# Nanobody changes against a Bauldia litoralis response regulator

The binder, a nanobody, covered a helix, a neighbouring strand and part of a second helix on a response regulator receiver domain-containing protein from Bauldia litoralis. All structures and binding outcomes were computed, and none were measured.

Target: MKRTAGGPLSGLSVLIVEDEFLIAVEAQRIIEEAGAASAWPVNSVDAARKHLANQSVDVVILDMRLGDGDSGGLMAELLACGTPFVIASGLAMTHSHAAVVVMKPYRDIDLVDAILATMASSRNS

Starting binder: QVQLQESGGGLVQAGGSLRLSCAASGRTDSLEGMGWFRQAPGKEREFVAAVNLEYGGTYNADSVKGRFTISRDNAKNTVSLQMNSLKPEDTAVYYCAASSRFNLRAERYEYWGQGTQVTVSS

Structure prediction before any mutation:
Amino acid sequence: MKRTAGGPLSGLSVLIVEDEFLIAVEAQRIIEEAGAASAWPVNSVDAARKHLANQSVDVVILDMRLGDGDSGGLMAELLACGTPFVIASGLAMTHSHAAVVVMKPYRDIDLVDAILATMASSRNS
Amino acid sequence: QVQLQESGGGLVQAGGSLRLSCAASGRTDSLEGMGWFRQAPGKEREFVAAVNLEYGGTYNADSVKGRFTISRDNAKNTVSLQMNSLKPEDTAVYYCAASSRFNLRAERYEYWGQGTQVTVSS
């Protein structure tokens, strides 16, 4: 079917900031199967910053609870640079006024829809 | 092509330690990831640990978190797995694997070693 050849995330480069293996590997699978050009997992804020310093990405999936990282600081940097992002959270937090949030555990479609939503919001700004 | 050679396996008592090594040779300049998988008899191959060769970040399976540490020698194309507090459940053939793009999914790894046996006795 032609609808599955490109996928809804076709051509996108996605950075996944997640330190839990099972969550990171599942996010990578979802994003790759949705057609993304890349789905790059990193396990810390420092690794995310290094990646962003060397590579442009279309969207960041940011876990708000990283074991040794400052997710709030990274979020502020993404906002300042205008880089689209999705917050992955186990909590229904109010940081979401301007940010797209996906609740963990999420279904495949929930993550894909959140990525598309934040990309659409960024394009309108 | 890339060739991977594991070493360091063997027999060890529960609570003991082993250090596995994997040397990569050939066209290694294009590799972004290396890692370890294991397979116990009658079970599917499972992820153990991986390292991003570009930035050094690592992942560990929950079952080995806190006990196993993957590391890379920056001056060599060698990845090691330090295995501490070994349990009988860790008994398996351990495979080194490498990929051109960093990935956590086994089916995305292009190069595989022959495996090294680790046996943990009670």

Numbering runs sequentially along each chain rather than following an antibody scheme. Each mutant was built from and compared with the reference, the best design so far.

## 1. Positions 101 and 105

In CDR3, R to F at position 101 accompanied R to H at position 105. R101 had hydrogen-bonded to the backbone of target A37, and R105 had formed salt bridges with target E32 and E33.

The mutant was predicted to bind much more weakly than the reference. It had no reliable placement, possibly because neither replacement offered arginine's reach and steady positive charge.

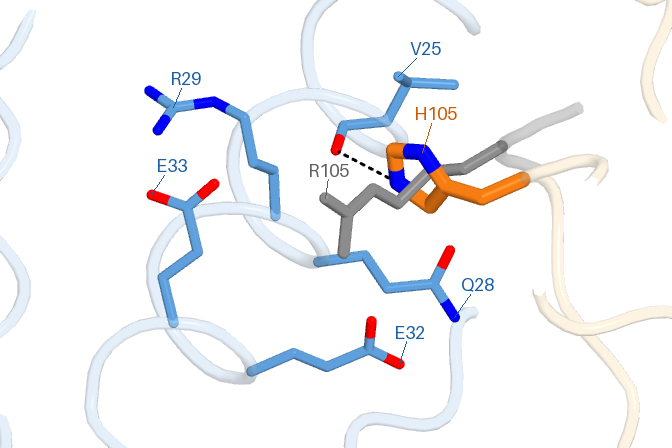
R to H at position 105 near target E32 and E33, with the old side chain gray, the new one orange and target residues blue. Throughout, dashed lines are the polar contacts of just the one model drawn; some don't hold up in repeat predictions, and the text doesn't count them.

## 2. Position 52

The change was N to D at position 52 in CDR2, where asparagine had only grazed target W40.

Predicted binding improved greatly, and this became the reference. D52 packed against W40 and hydrogen-bonded to it, while binder E54 and F102 also gained contact with that ring. The carboxylate probably made a good acceptor for the indole NH.

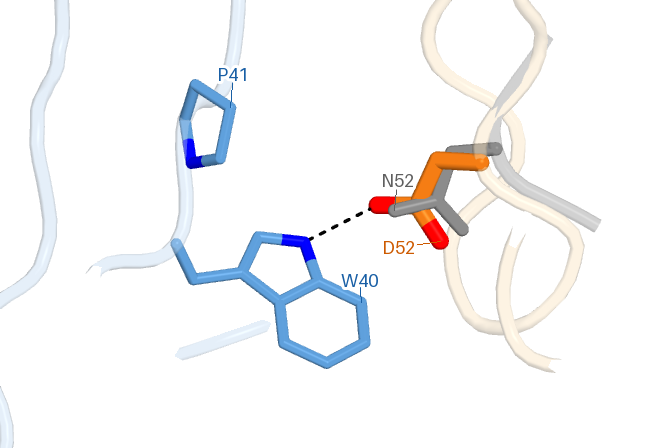
N to D at position 52 beside target W40 and P41.

## 3. Positions 57 and 59

CDR2 received G to T at position 57 and Y to H at position 59. G57 had brushed target N43. Y59 had lain against target F21, A24 and P41, among others, and hydrogen-bonded to the backbone of E18, V42 and N43.

Modelled binding was much looser. T57 made only glancing contact, H59 reached just target P41 and N43, and binder D52 lost its hydrogen bond. Histidine was probably too short for the tyrosine site, though threonine may have contributed.

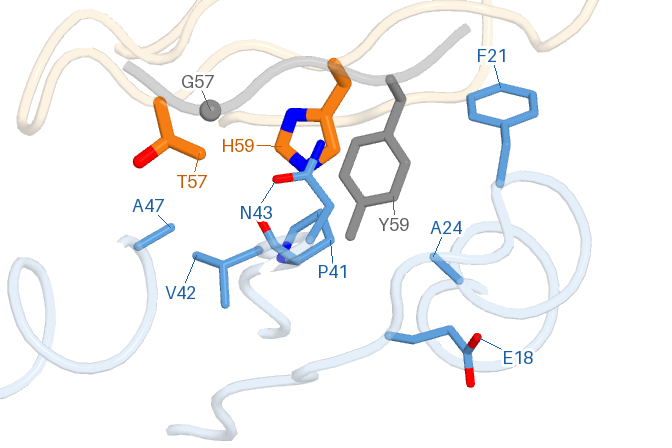
G to T at position 57 and Y to H at position 59 near target F21, P41 and N43.

## 4. Positions 103 and 104

This mutant combined N to T at position 103 with L to M at position 104. N103 had touched target Q28 and hydrogen-bonded to E32. L104 had nestled among target F21, A24, V25 and P41.

Binding to the target fell sharply in the prediction. T103 hydrogen-bonded to Q28 instead, and M104 kept leucine's partners. These modest shifts did not explain so large a drop.

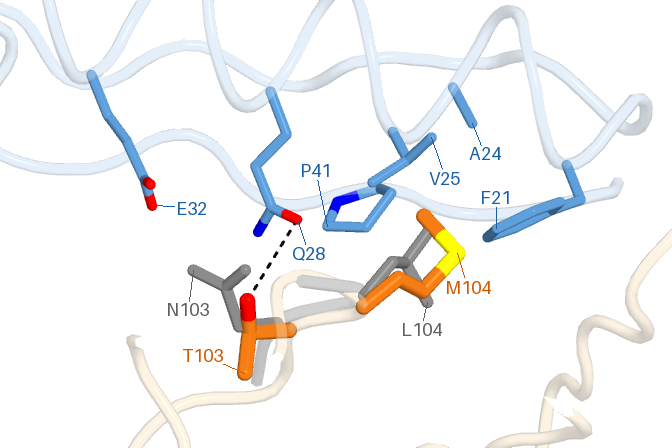
N to T at position 103 and L to M at position 104 near target F21, V25 and Q28.

## 5. Positions 59 and 105

Y to R at position 59 and R to S at position 105 replaced the ring beside target F21 and the charge paired with target E32 and E33.

With both in place, the binder was expected to bind far worse. No dependable pose emerged. Arginine probably suited the largely nonpolar site poorly, and serine could not form salt bridges.

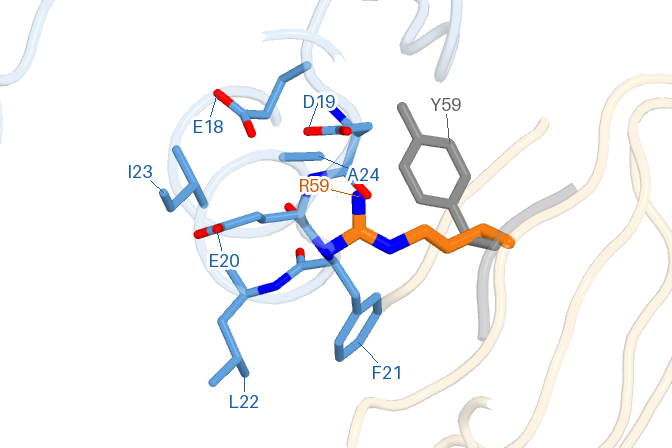
Y to R at position 59, overlaid on the reference pose near target E18, D19 and F21.

## 6. Position 32

E to D at position 32 shortened a CDR1 side chain that had rested on target W40.

The mutant's predicted binding was about the same, and the reference stayed. D32 still touched W40, so the extra length seemed unnecessary, although binder F102 lost a backbone hydrogen bond to target Q28.

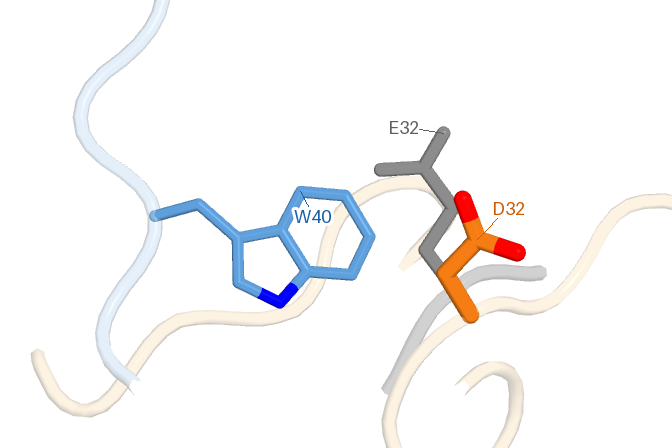
E to D at position 32 beside target W40.

## 7. Positions 54 and 55

The changes were E to D at position 54 and Y to R at position 55. Both old residues had touched target W40, with Y55 extending to target K50, H51, N54 and Q55.

Predicted binding deteriorated badly. D54 made no lasting contact, R55 kept only W40 and H51, and binder E32 and D52 left W40. The cluster around the tryptophan had apparently loosened.

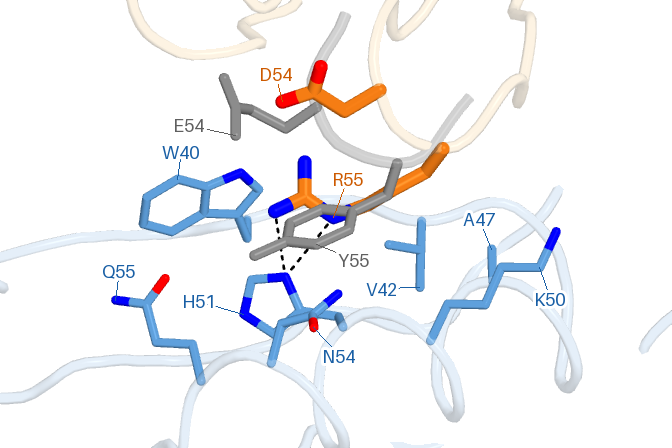
E to D at position 54 and Y to R at position 55 near target W40, K50 and H51.

## 8. Positions 54 and 106

E to V at position 54 came with A to L at position 106. E54 had leaned on target W40, while A106 in CDR3 had no regular partner.

Modelled binding was tighter, and both changes entered the reference. V54 stayed on W40, and L106 remained off the interface. A nonpolar neighbour may have suited the indole, but an indirect effect of leucine was also possible.

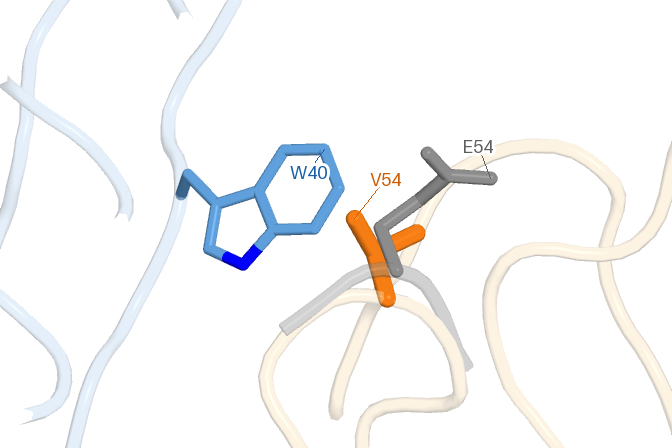
E to V at position 54 beside target W40.

## 9. Positions 52 and 104

D to W at position 52 was paired with L to V at position 104. D52 had hydrogen-bonded to target W40, and L104 had occupied the patch around target F21 and V25.

Computed binding was greatly reduced, with no trustworthy pose. Tryptophan may have crowded W40 while removing its acceptor, and valine may have underfilled the patch.

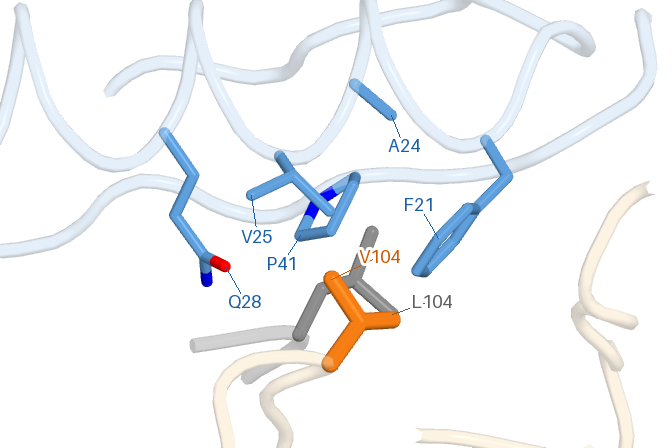
L to V at position 104 near target F21, A24, V25 and P41.

## 10. Position 105

R to Y at position 105 replaced the arginine that had touched target R29 and paired with E32 and E33.

With tyrosine in place, the binder was expected to bind far worse. Y105 lay along target V25, Q28 and R29 and hydrogen-bonded to E32, while binder N103 lost its contacts. A neutral ring evidently could not compensate for the salt bridges.

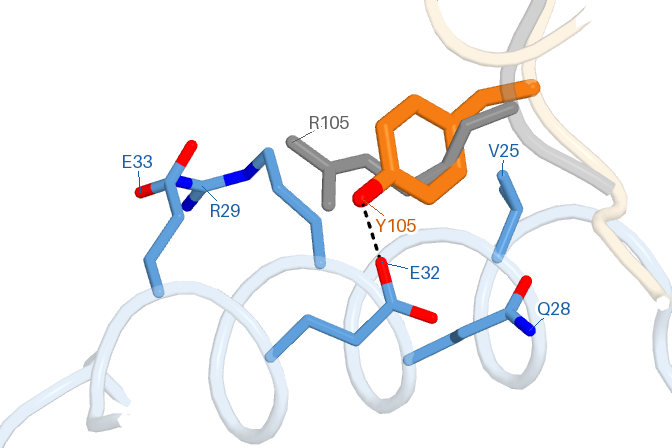
R to Y at position 105 near target R29, E32 and E33.

## 11. Positions 52 and 54

D to R at position 52 and V to R at position 54 altered two neighbours of target W40.

The mutant was predicted to be a much weaker binder. R52 hydrogen-bonded to target H51 instead, R54 found no stable partner, and binder Y55 slipped off target W40, K50 and H51. Two long, positive side chains probably disrupted the loop's fit.

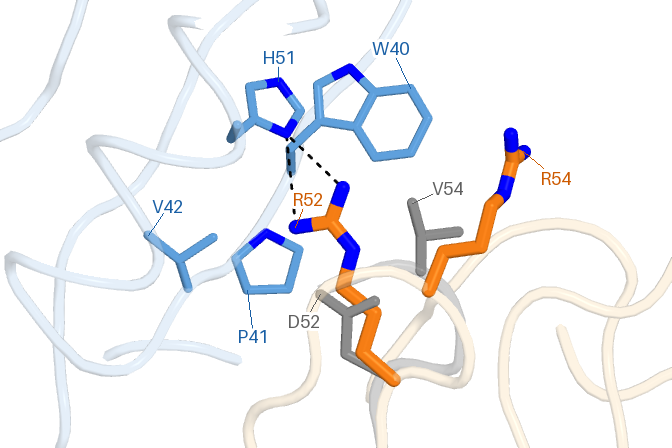
D to R at position 52 and V to R at position 54 near target W40 and H51.

## 12. Positions 59 and 105

Here Y to E at position 59 joined R to P at position 105. Y59 had bonded to the backbone of target E18 and V42, and R105 to the side chains of target E32 and E33.

Predicted binding deteriorated severely, and the pose was uncertain. Glutamate may have been repelled near target E18 and D19, while proline removed a charge and could have strained CDR3.

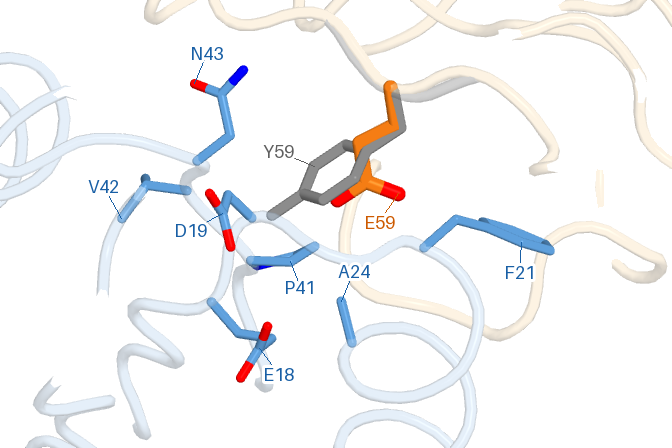
Y to E at position 59, overlaid on the reference pose near target E18, D19 and F21.

## 13. Positions 102 and 103

CDR3 received F to W at position 102 and N to T at position 103. F102 had covered target W40 and P41, and N103 had contacted target Q28 and E32.

Modelled binding was tighter, and the pair was carried forward. W102 kept the packing and added a hydrogen bond to the P41 backbone, plausibly through its indole NH. T103 bonded to Q28, as in mutant 4. That made methionine the likelier problem there, though neither mutant isolated a change.

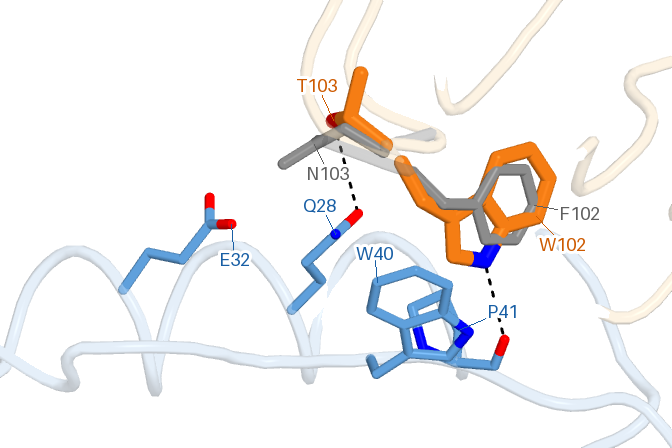
F to W at position 102 and N to T at position 103 near target Q28, W40 and P41.

## 14. Positions 55 and 101

Y to F at position 55 accompanied R to K at position 101. Y55 had hydrogen-bonded to target Q55, and R101 to the backbone of target A37.

Computed binding was essentially unchanged, so the reference stood. Both hydrogen bonds disappeared, but F55 kept the packing from target W40 to N54. The ring seemed to matter more than either bond.

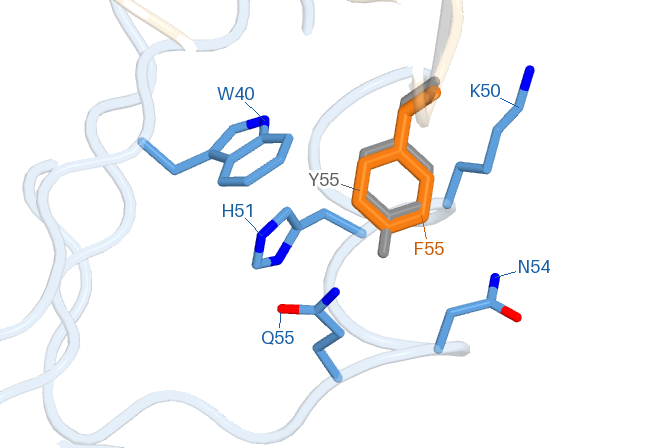
Y to F at position 55 near target W40, H51 and Q55.

## 15. Positions 59 and 105

This mutant carried Y to H at position 59 and R to F at position 105. Y59 had spanned target F21 to N43, and R105 had paired with target E32 and E33.

With these in place, binding was expected to be far worse. No convincing pose was found, consistent with losing both tyrosine's reach and arginine's charge.

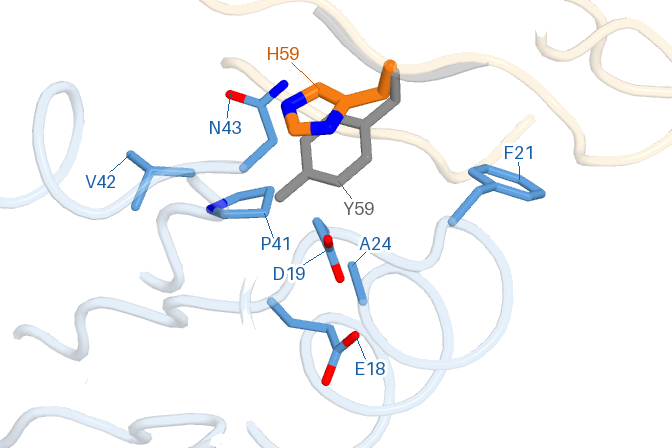
Y to H at position 59, overlaid on the reference pose near target F21, P41 and N43.

## 16. Position 105

R to Y at position 105 was tried on the updated reference, where arginine lay along target V25, Q28 and R29 besides forming its salt bridges.

The mutant was predicted to bind more weakly, though the drop was smaller than in mutant 10. Y105 preserved the packing and hydrogen-bonded to target E32, pointing to the lost charge as the likely cost.

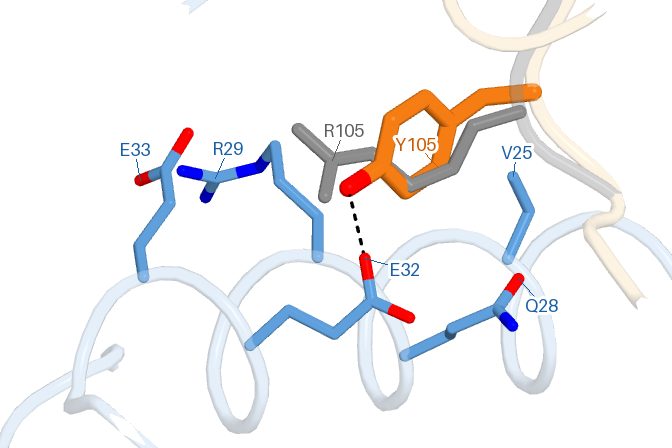
R to Y at position 105 near target V25, E32 and E33.

## What the target favored

Mutant 13 was the best design, with a confidently modelled interface and much stronger predicted binding than the start. It carried D52, V54, W102, T103 and L106.

Final binder: QVQLQESGGGLVQAGGSLRLSCAASGRTDSLEGMGWFRQAPGKEREFVAAVDLVYGGTYNADSVKGRFTISRDNAKNTVSLQMNSLKPEDTAVYYCAASSRWTLRLERYEYWGQGTQVTVSS

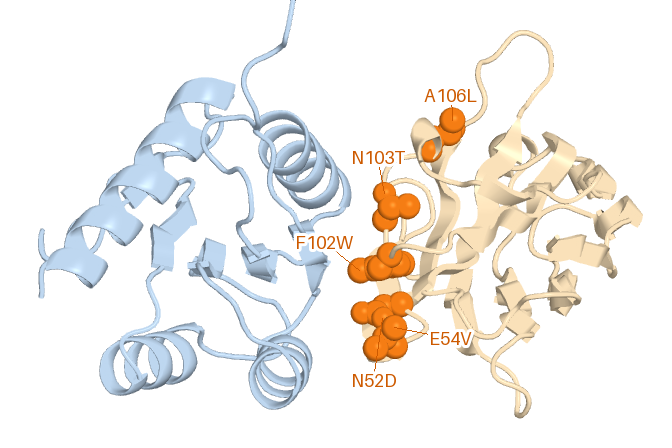
The final complex, with the target pale blue, the binder pale orange and the changed side chains as orange spheres.

Around target W40 and P41, the predictions favored a small hydrogen-bond acceptor at binder position 52 and aromatic rings at 55 and 102. Valine at 54 and tryptophan at 102 each belonged to a favorable pair. On the patch around target F21, they favored keeping binder Y59 and L104, although neither was changed alone. Opposite target E32 and E33, they favored arginine at 105.

Conservative changes at 32, 55 and 101 were tolerated. The predictions argued against removing the charge at 105, replacing Y59 or L104, and putting bulky residues at 52 or arginines in the CDR2 cluster around target W40.